Nanobody design against a bacterial PilZ domain-containing protein

The target was a bacterial PilZ domain-containing protein, with this sequence: MFSRKTNDLLFEFFDEERRAFFRVKPSSKKPITVSIGRNRYKVKDIGAGGMSIYRSVEDKGLERGKKYPFKITLPLINEVISGTFRIVDISDRAYHCIFVNLGIEKREKVHLFVLERQKEELRAKRTS

The starting nanobody, numbered sequentially along its chain, was: QVQLVESGGGLVQAGGSLRLSCAASRSVSHILIMGWYRQAPGKQRELVADINKYGKTDYADSVKGRFTIARDNAKNTAYLQMNSLKPEDTAVYYCNAILLRTRLQELWGQGTQVTVSS

Structure prediction before any mutation:
């Protein structure tokens, strides 16, 4: 029980299953937008399987079950990814998206961004 | 399965240098990060240094300026140059790699002892 705080310092110990489901939020200083056609959406969180993006009050909206082409720039690694995702759920504030057949090179870039963002979060905690 | 093979550890006097090497036991692709962790008796394992596939490095504050990490992506090998060694650097050093196959996988070496005598 008391080792949970010590285990927080060890959470860099990689658990394959945990990493596969892990999502990160963009830093407040480097927000991420995703482009879908002419529309831009702020990214709420992103992980290996997909992302959540904030809804815009002004657009006509995205439809549950539909696929959309997207383009995103991943800070920290300075890579651009284009692909397709599907809307799997819509909440009051966000669209929840999963990637559709993202190839190995693009999956690699998403994973590396997530890992580098996690390191950034860890460094911020250790310096505080 | 793929294994990480470490070499280069040993006994050295304070102020000395050692170079650690870590190689994958066979060719693998998509190694995202390679790095070194260390664990001294009675302490928790800590990051020493890592390097991603694009060459971005991170160092623990305690080794910054003294240790240098590099990797050779073609050989799936990482190197840790350890200069100005202190007794506090005494630990078992573990190579670590994060790679992507179907999912992310983490590999650990068996560890190599580094002992710095005063």
């Amino acid at each position: 029980m008391f080792s949970r705080k010590t285990n927080d310092l060890l959470f860099e110990f990689f658990d394959e299953e945990r990493r596969a489901f892990f999502r990160v939020k963009p830093s407040s200083k480097k927000p991420i937008t995703v482009s879908i056609g002419r529309n831009r959406y702020k990214v709420k969180d992103i992980g290996a399987g997909g992302m959540s993006i904030y809804r815009s009050v002004e657009d006509k909206g995205l439809e549950r079950g539909k696929k959309y082409p997207f383009k995103i720039t991943l800070p920290l690694i300075n890579e651009v990814i284009s692909g397709t995702f599907r809307i799997v759920d819509i909440s009051d504030r966000a669209y929840h998206c999963i990637f559709v057949n993202l190839g190995i090179e693009k999956r690699e870039k998403v994973h590396l961004f997530v890992l580098e963002r996690q390191k950034e979060e860890l460094r911020a905690k250790r310096t505080s | 399965q793929v294994q990480l093979v470490e070499s280069g550890g040993g006994l050295v006097q304070a102020g000395g240098s050692l170079r650690l090497s870590c190689a994958a036991s066979r060719s693998v692709s998509h190694i995202l990060i390679m790095g070194w962790y260390r664990q001294a008796p009675g302490k928790q394992r800590e990051l020493v240094a890592d390097i991603n596939k694009y060459g971005k490095t991170d160092y623990a504050d305690s080794v910054k300026g003294r240790f240098t990490i590099a990797r050779d992506n073609a050989k799936n090998t990482a190197y840790l140059q350890m200069n100005s060694l202190k007794p506090e650097d005494t630990a078992v050093y573990y190579c670590n790699a994060i790679l992507l196959r179907t999912r992310l996988q983490e590999l650990w070496g068996q560890g190599t002892q580094v002992t710095v005598s005063s």

All structures and binding outcomes were predicted from models of the complex, not measured.

1. The first candidate carried Thr102Arg and Gln105Val in the binder's CDR3. Thr102 had formed a backbone hydrogen bond with target Arg107, while Gln105 only grazed target Glu16. The candidate ranked better than the starting design and became the incumbent, the design on which further edits were made. Arg102 kept the hydrogen bond and Val105 remained peripheral, so the contacts did not explain the gain.

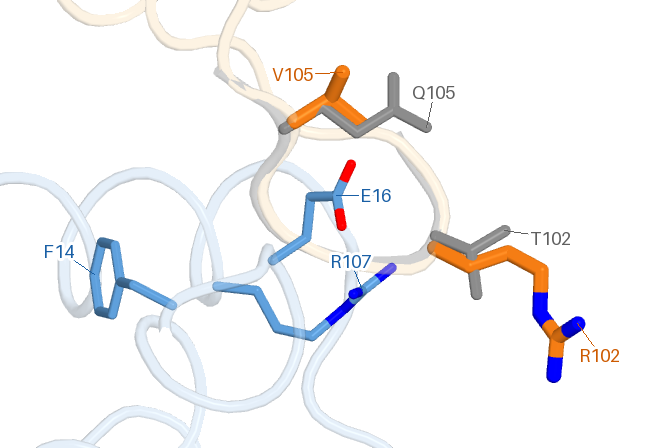
Thr102Arg and Gln105Val beside target Phe14, Glu16 and Arg107, with old side chains gray, new ones orange and target residues blue. Each close-up shows one of several predicted models, with close polar atoms joined by dashes; the description keeps to bonds found in a majority of the models.

2. Arg102Phe and Leu104Arg altered the backbone partner of target Arg107 and a leucine that lay against target Arg19 and His111. The candidate scored far below the incumbent, and no reliable complex emerged. A positive charge near Arg19 may have been unfavorable, although the phenylalanine could also have been responsible.

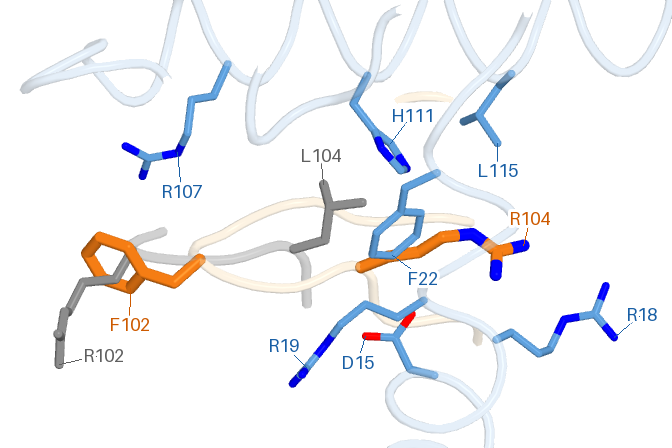
Leu104Arg and Arg102Phe near target Arg19, Phe22, Arg107 and His111.

3. Asn52Gln lengthened a CDR2 residue that touched target Leu112 and hydrogen-bonded to Glu116. It came with Arg101Tyr, at a CDR3 position that skimmed target Ile104 and Arg107. Predicted binding was much weaker, and the binder could not be placed with confidence. The longer amide may have fitted poorly against Glu116, but its effect was not separated from the tyrosine's.

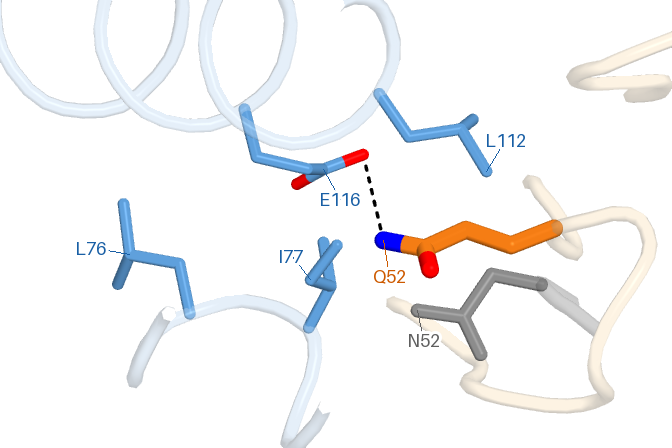
Asn52Gln near target Ile77, Leu112 and Glu116.

4. This candidate combined His30Arg, Leu100Phe and Val105Leu. In CDR1, His30 had rested on target Ile104 and Glu108, hydrogen-bonding to the latter. Leu100 had contacted target Ile104, Arg107, Glu108 and His111, and Val105 had brushed Glu16. The modelled interface improved, and all three edits were carried forward. In a shifted pose, Arg30 formed a salt bridge with Glu108, Phe100 kept the leucine's partners, and Leu105 made no persistent contact. The new charge pair was a plausible, though unisolated, source of the gain.

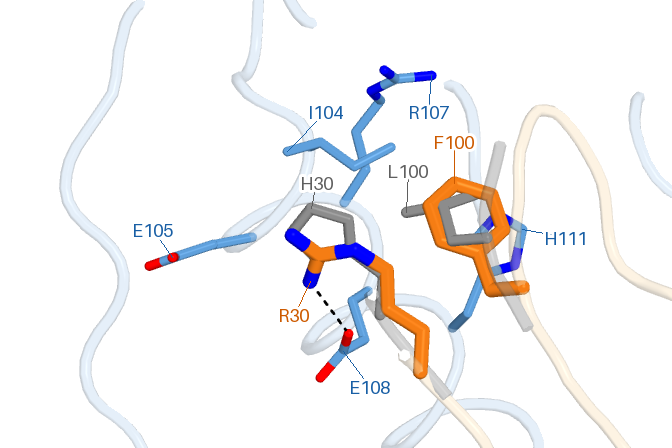
Leu100Phe and His30Arg with target Ile104, Arg107, Glu108 and His111.

5. Leu32Met and Leu104Lys replaced a CDR1 leucine lying on target Glu108, Leu112 and Leu115 and the CDR3 leucine on target His111. The pair was predicted to be severely damaging. The binder moved, Met32 lost Leu115, and Lys104 left His111 for target Phe22. Binder Asn52 gained contact with Leu112, but Lys53 lost it, and Tyr54 lost both target Ile77 and its hydrogen bond to Glu79. The leucines may therefore have helped position CDR2 as well.

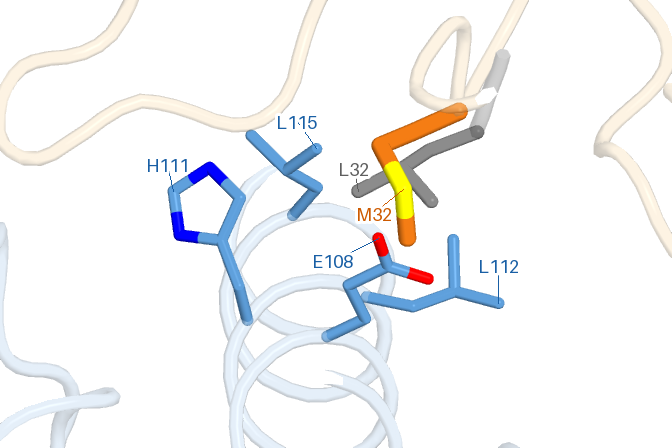
Leu32Met beside target Glu108, His111, Leu112 and Leu115.

6. Tyr54Met removed a CDR2 ring that touched target Ile77, Glu79 and Leu112 and hydrogen-bonded to Glu79. Phe100Arg changed the residue seated among target Ile104, Arg107, Glu108 and His111. The candidate ranked far worse and yielded no dependable pose. Methionine could not reproduce the hydroxyl's bond, and arginine brought a like charge toward Arg107, so either edit could have contributed.

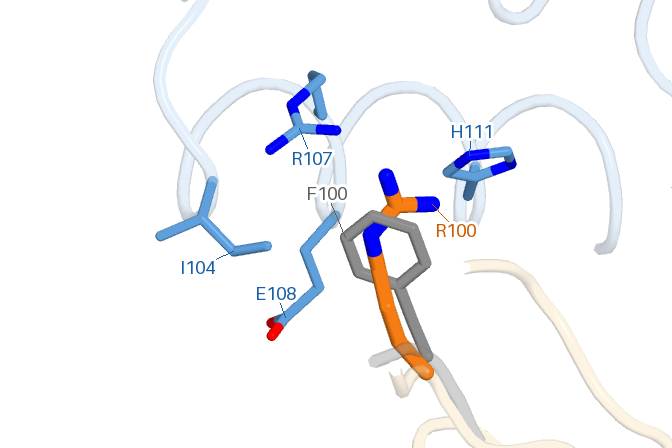
Phe100Arg, laid onto the incumbent's pose, with target Ile104, Arg107, Glu108 and His111.

7. Phe100Leu restored the original side chain at that same site, while Glu106Asn neutralized a CDR3 residue with no lasting target contact. The candidate was predicted to bind more tightly and became the incumbent. Leu100 retained the ring's partners, Asn106 lightly touched target Phe11, and binder Leu32 regained contact with target His111. The smaller side chain may have let CDR1 settle closer, or removing the charge may have helped.

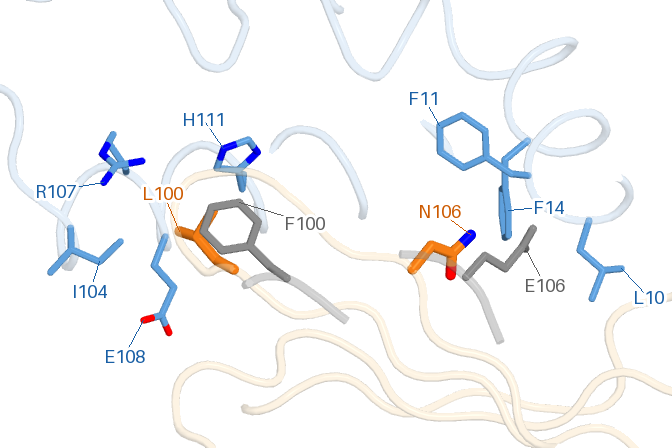
Phe100Leu and Glu106Asn near target Phe11, Ile104, Arg107, Glu108 and His111.

8. Arg30His reverted the residue that touched target Ile104 and formed a salt bridge with Glu108, and Leu104Ser shortened the one resting on target His111. The modelled interface deteriorated. His30 hydrogen-bonded to Glu108 and Ser104 to His111, but the pose shifted. Binder Leu32 lost target Leu112, Leu100 lost Ile104, and Arg102 lost its backbone bond to Arg107. The new hydrogen bonds apparently failed to compensate for the lost salt bridge and nonpolar packing.

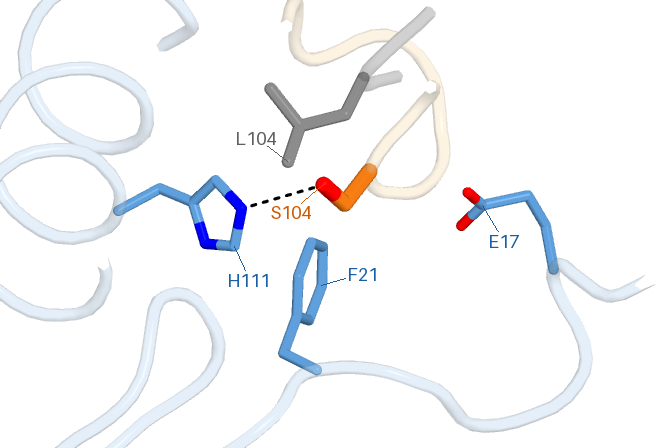
Leu104Ser near target Glu17, Phe21 and His111.

9. Leu32Lys and Ile33Lys changed neighboring CDR1 residues that both covered target Leu112 and Leu115, with Leu32 also reaching Glu108 and His111. The candidate scored far below the incumbent, without a credible binding pose. Burying charged amines against this hydrophobic helical surface was probably costly, despite the glutamates nearby.

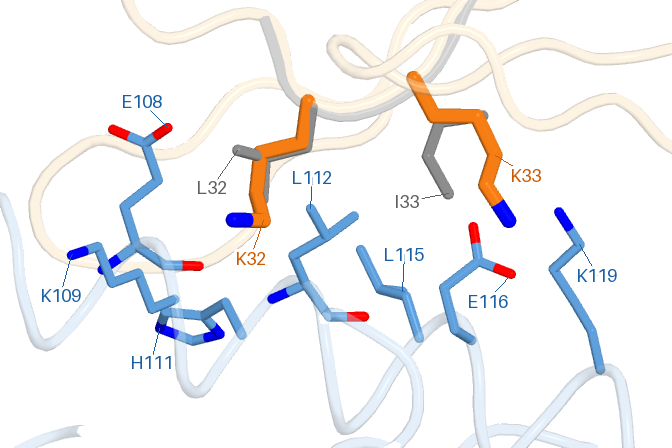
Leu32Lys and Ile33Lys, laid onto the incumbent's pose, with target Glu108, Leu112, Leu115 and Glu116.

10. Leu32Tyr enlarged the same leucine, and Asp50Gln neutralized the CDR2 residue that formed a salt bridge with target Lys119. Binding was predicted to be far weaker, and the binder's placement was uncertain. The ring may have crowded the target helix, while glutamine could not supply the complementary charge.

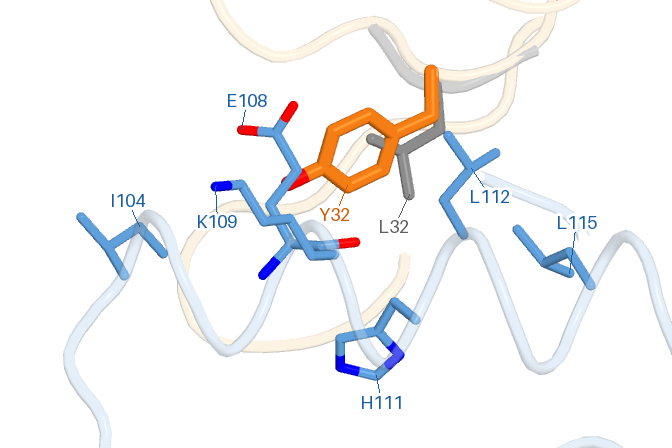
Leu32Tyr, laid onto the incumbent's pose, with target Glu108, His111, Leu112 and Leu115.

11. Asp50Trp again replaced the partner of target Lys119. It was paired with Lys53Arg, at a CDR2 residue that formed a salt bridge with target Glu108 and lay across Leu112. The candidate ranked far worse, and modelling produced no trustworthy complex. Since arginine preserved the positive charge, exchanging a small acid for a bulky ring seemed the likelier cause.

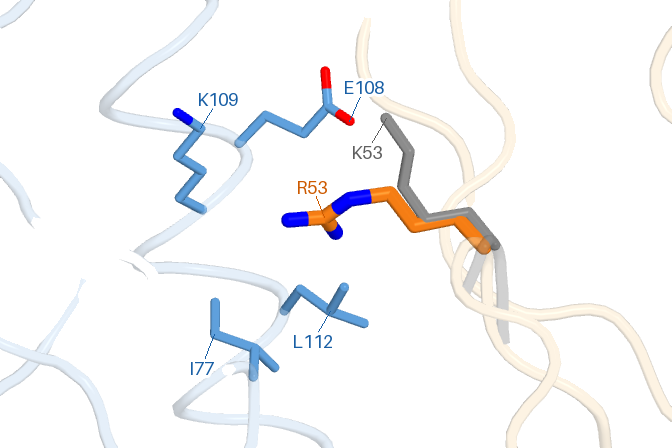
Lys53Arg, laid onto the incumbent's pose, with target Ile77, Glu108, Lys109 and Leu112.

12. Arg30His, Ile33Leu and Tyr54Arg were made together. Arg30 had engaged target Ile104 and Glu108, Ile33 had covered Leu112 and Leu115, and Tyr54 had spanned Ile77, Glu79 and Leu112. The modelled interface deteriorated sharply. His30 traded the salt bridge for a hydrogen bond, and Leu33 merely grazed target Lys119. Arg54 gained a salt bridge to Glu79 and a hydrogen bond to the Ile77 backbone, but left Leu112. Binder Leu32 and Lys53 also lost Leu112 as the pose moved, although Asn52 gained it. Uncovering that leucine probably outweighed the added polar bonds.

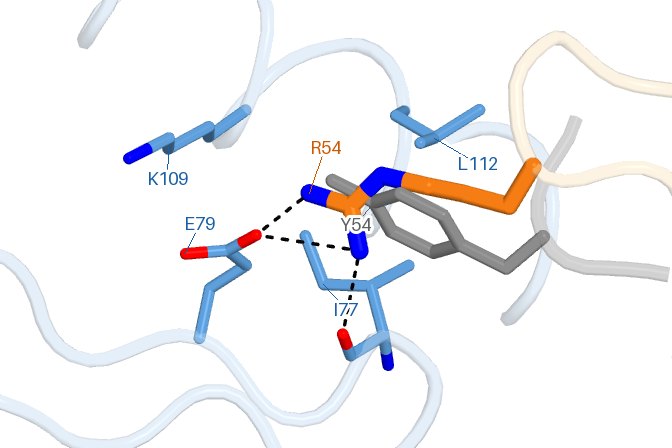
Tyr54Arg near target Ile77, Glu79, Lys109 and Leu112.

13. Leu100Phe returned a ring to the site formed by target Ile104, Arg107, Glu108 and His111, and Arg102Ser changed the backbone partner of Arg107. The edits were predicted to be tolerated, ranking about level with the incumbent, which was retained. Phe100 kept the same partners, whereas Ser102 only brushed Arg107. Unless the effects cancelled, the site accepted either hydrophobic residue and the backbone bond was dispensable.

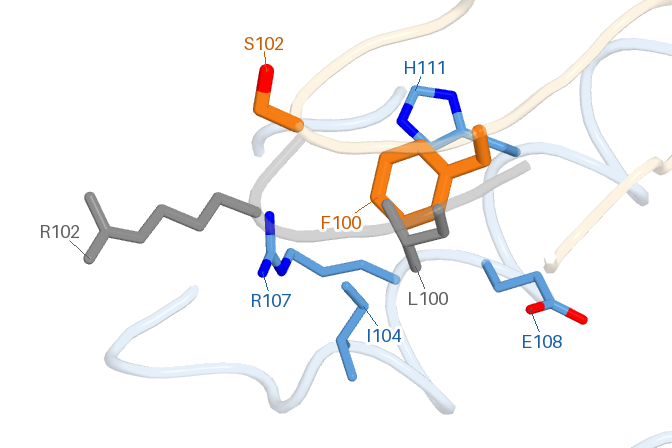
Leu100Phe and Arg102Ser with target Ile104, Arg107, Glu108 and His111.

14. Leu100Phe, at the same site, was next combined with Ile98Glu, at a CDR3 residue resting on target Leu115. This candidate was predicted to bind much more weakly. Glu98 still touched Leu115, but the pose shifted, Phe100 did not reach His111, and Arg102 lost its bond to target Arg107. Because Phe100 had been accommodated before, the carboxylate against a nonpolar side chain was the more probable cause.

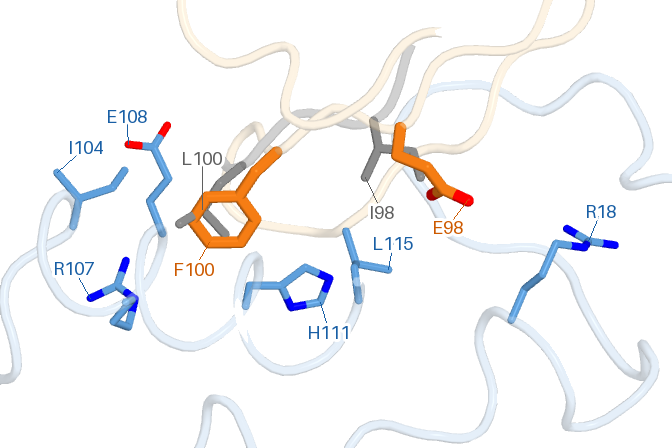
Leu100Phe and Ile98Glu near target Ile104, Arg107, His111 and Leu115.

15. Tyr54Phe removed the hydroxyl that bonded to target Glu79 from the ring lying on Ile77 and Leu112. Leu104Trp enlarged the residue on target His111. The candidate scored far below the incumbent and had no convincing pose. The missing hydrogen bond, crowding by tryptophan, or both may have been responsible.

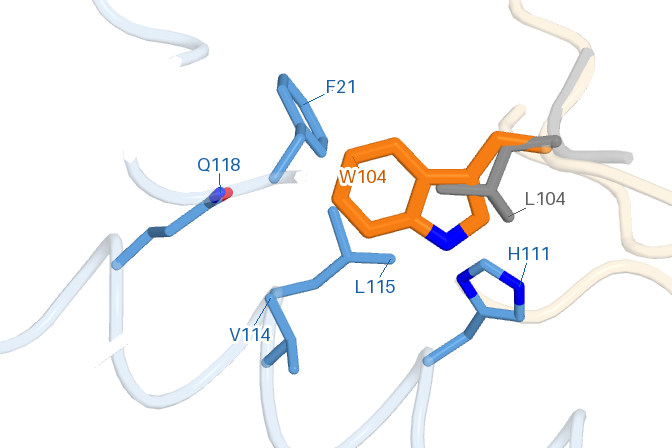
Leu104Trp, laid onto the incumbent's pose, with target Phe21, His111, Val114 and Leu115.

Candidate 7 was the best overall. It carried His30Arg, Thr102Arg, Gln105Leu and Glu106Asn, ranked far better than the starting design, and had a confidently modelled interface. Its sequence was: QVQLVESGGGLVQAGGSLRLSCAASRSVSRILIMGWYRQAPGKQRELVADINKYGKTDYADSVKGRFTIARDNAKNTAYLQMNSLKPEDTAVYYCNAILLRRRLLNLWGQGTQVTVSS

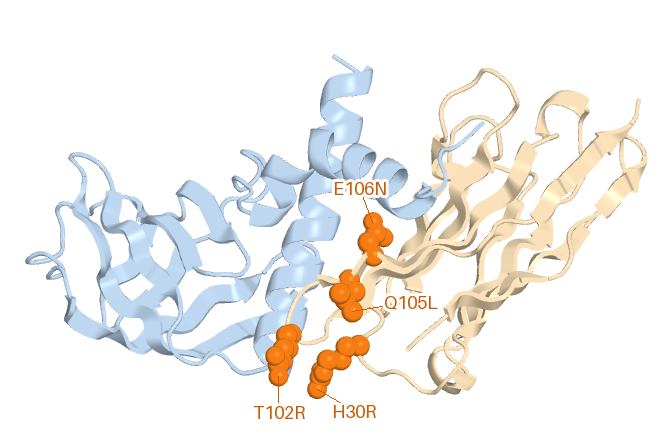
The final complex, with the target pale blue, the binder pale orange and side chains differing from the start shown as orange spheres.

The predictions favored a binder that covered the target's helical face from Ile104 to Arg123 with nonpolar side chains bordered by complementary charges. Because edits always came in groups, preferences at individual positions remained inferences. The preferred nonpolar core placed binder Leu32, Ile33 and Ile98 over target Leu112 and Leu115, Leu104 on target His111, and leucine or phenylalanine at position 100 beside target Ile104 and Arg107.

Around this core, the favored design set binder Arg30 and Lys53 against target Glu108, Asn52 and Lys56 against Glu116, Asp50 against Lys119, and Asp58 against Lys119 and Arg123, although Lys56 and Asp58 were never varied. Binder Tyr54 supplied both a ring for target Ile77 and Leu112 and a hydroxyl for Glu79. Positions 102, 105 and 106 appeared more permissive.

The predictions argued against introducing charge into the nonpolar core, placing large rings at binder positions 32 or 104, removing the acid at position 50, and replacing Tyr54. Even conservative edits appeared in poorly ranked candidates, and new polar bonds did not rescue those that gave up packing on target Leu112.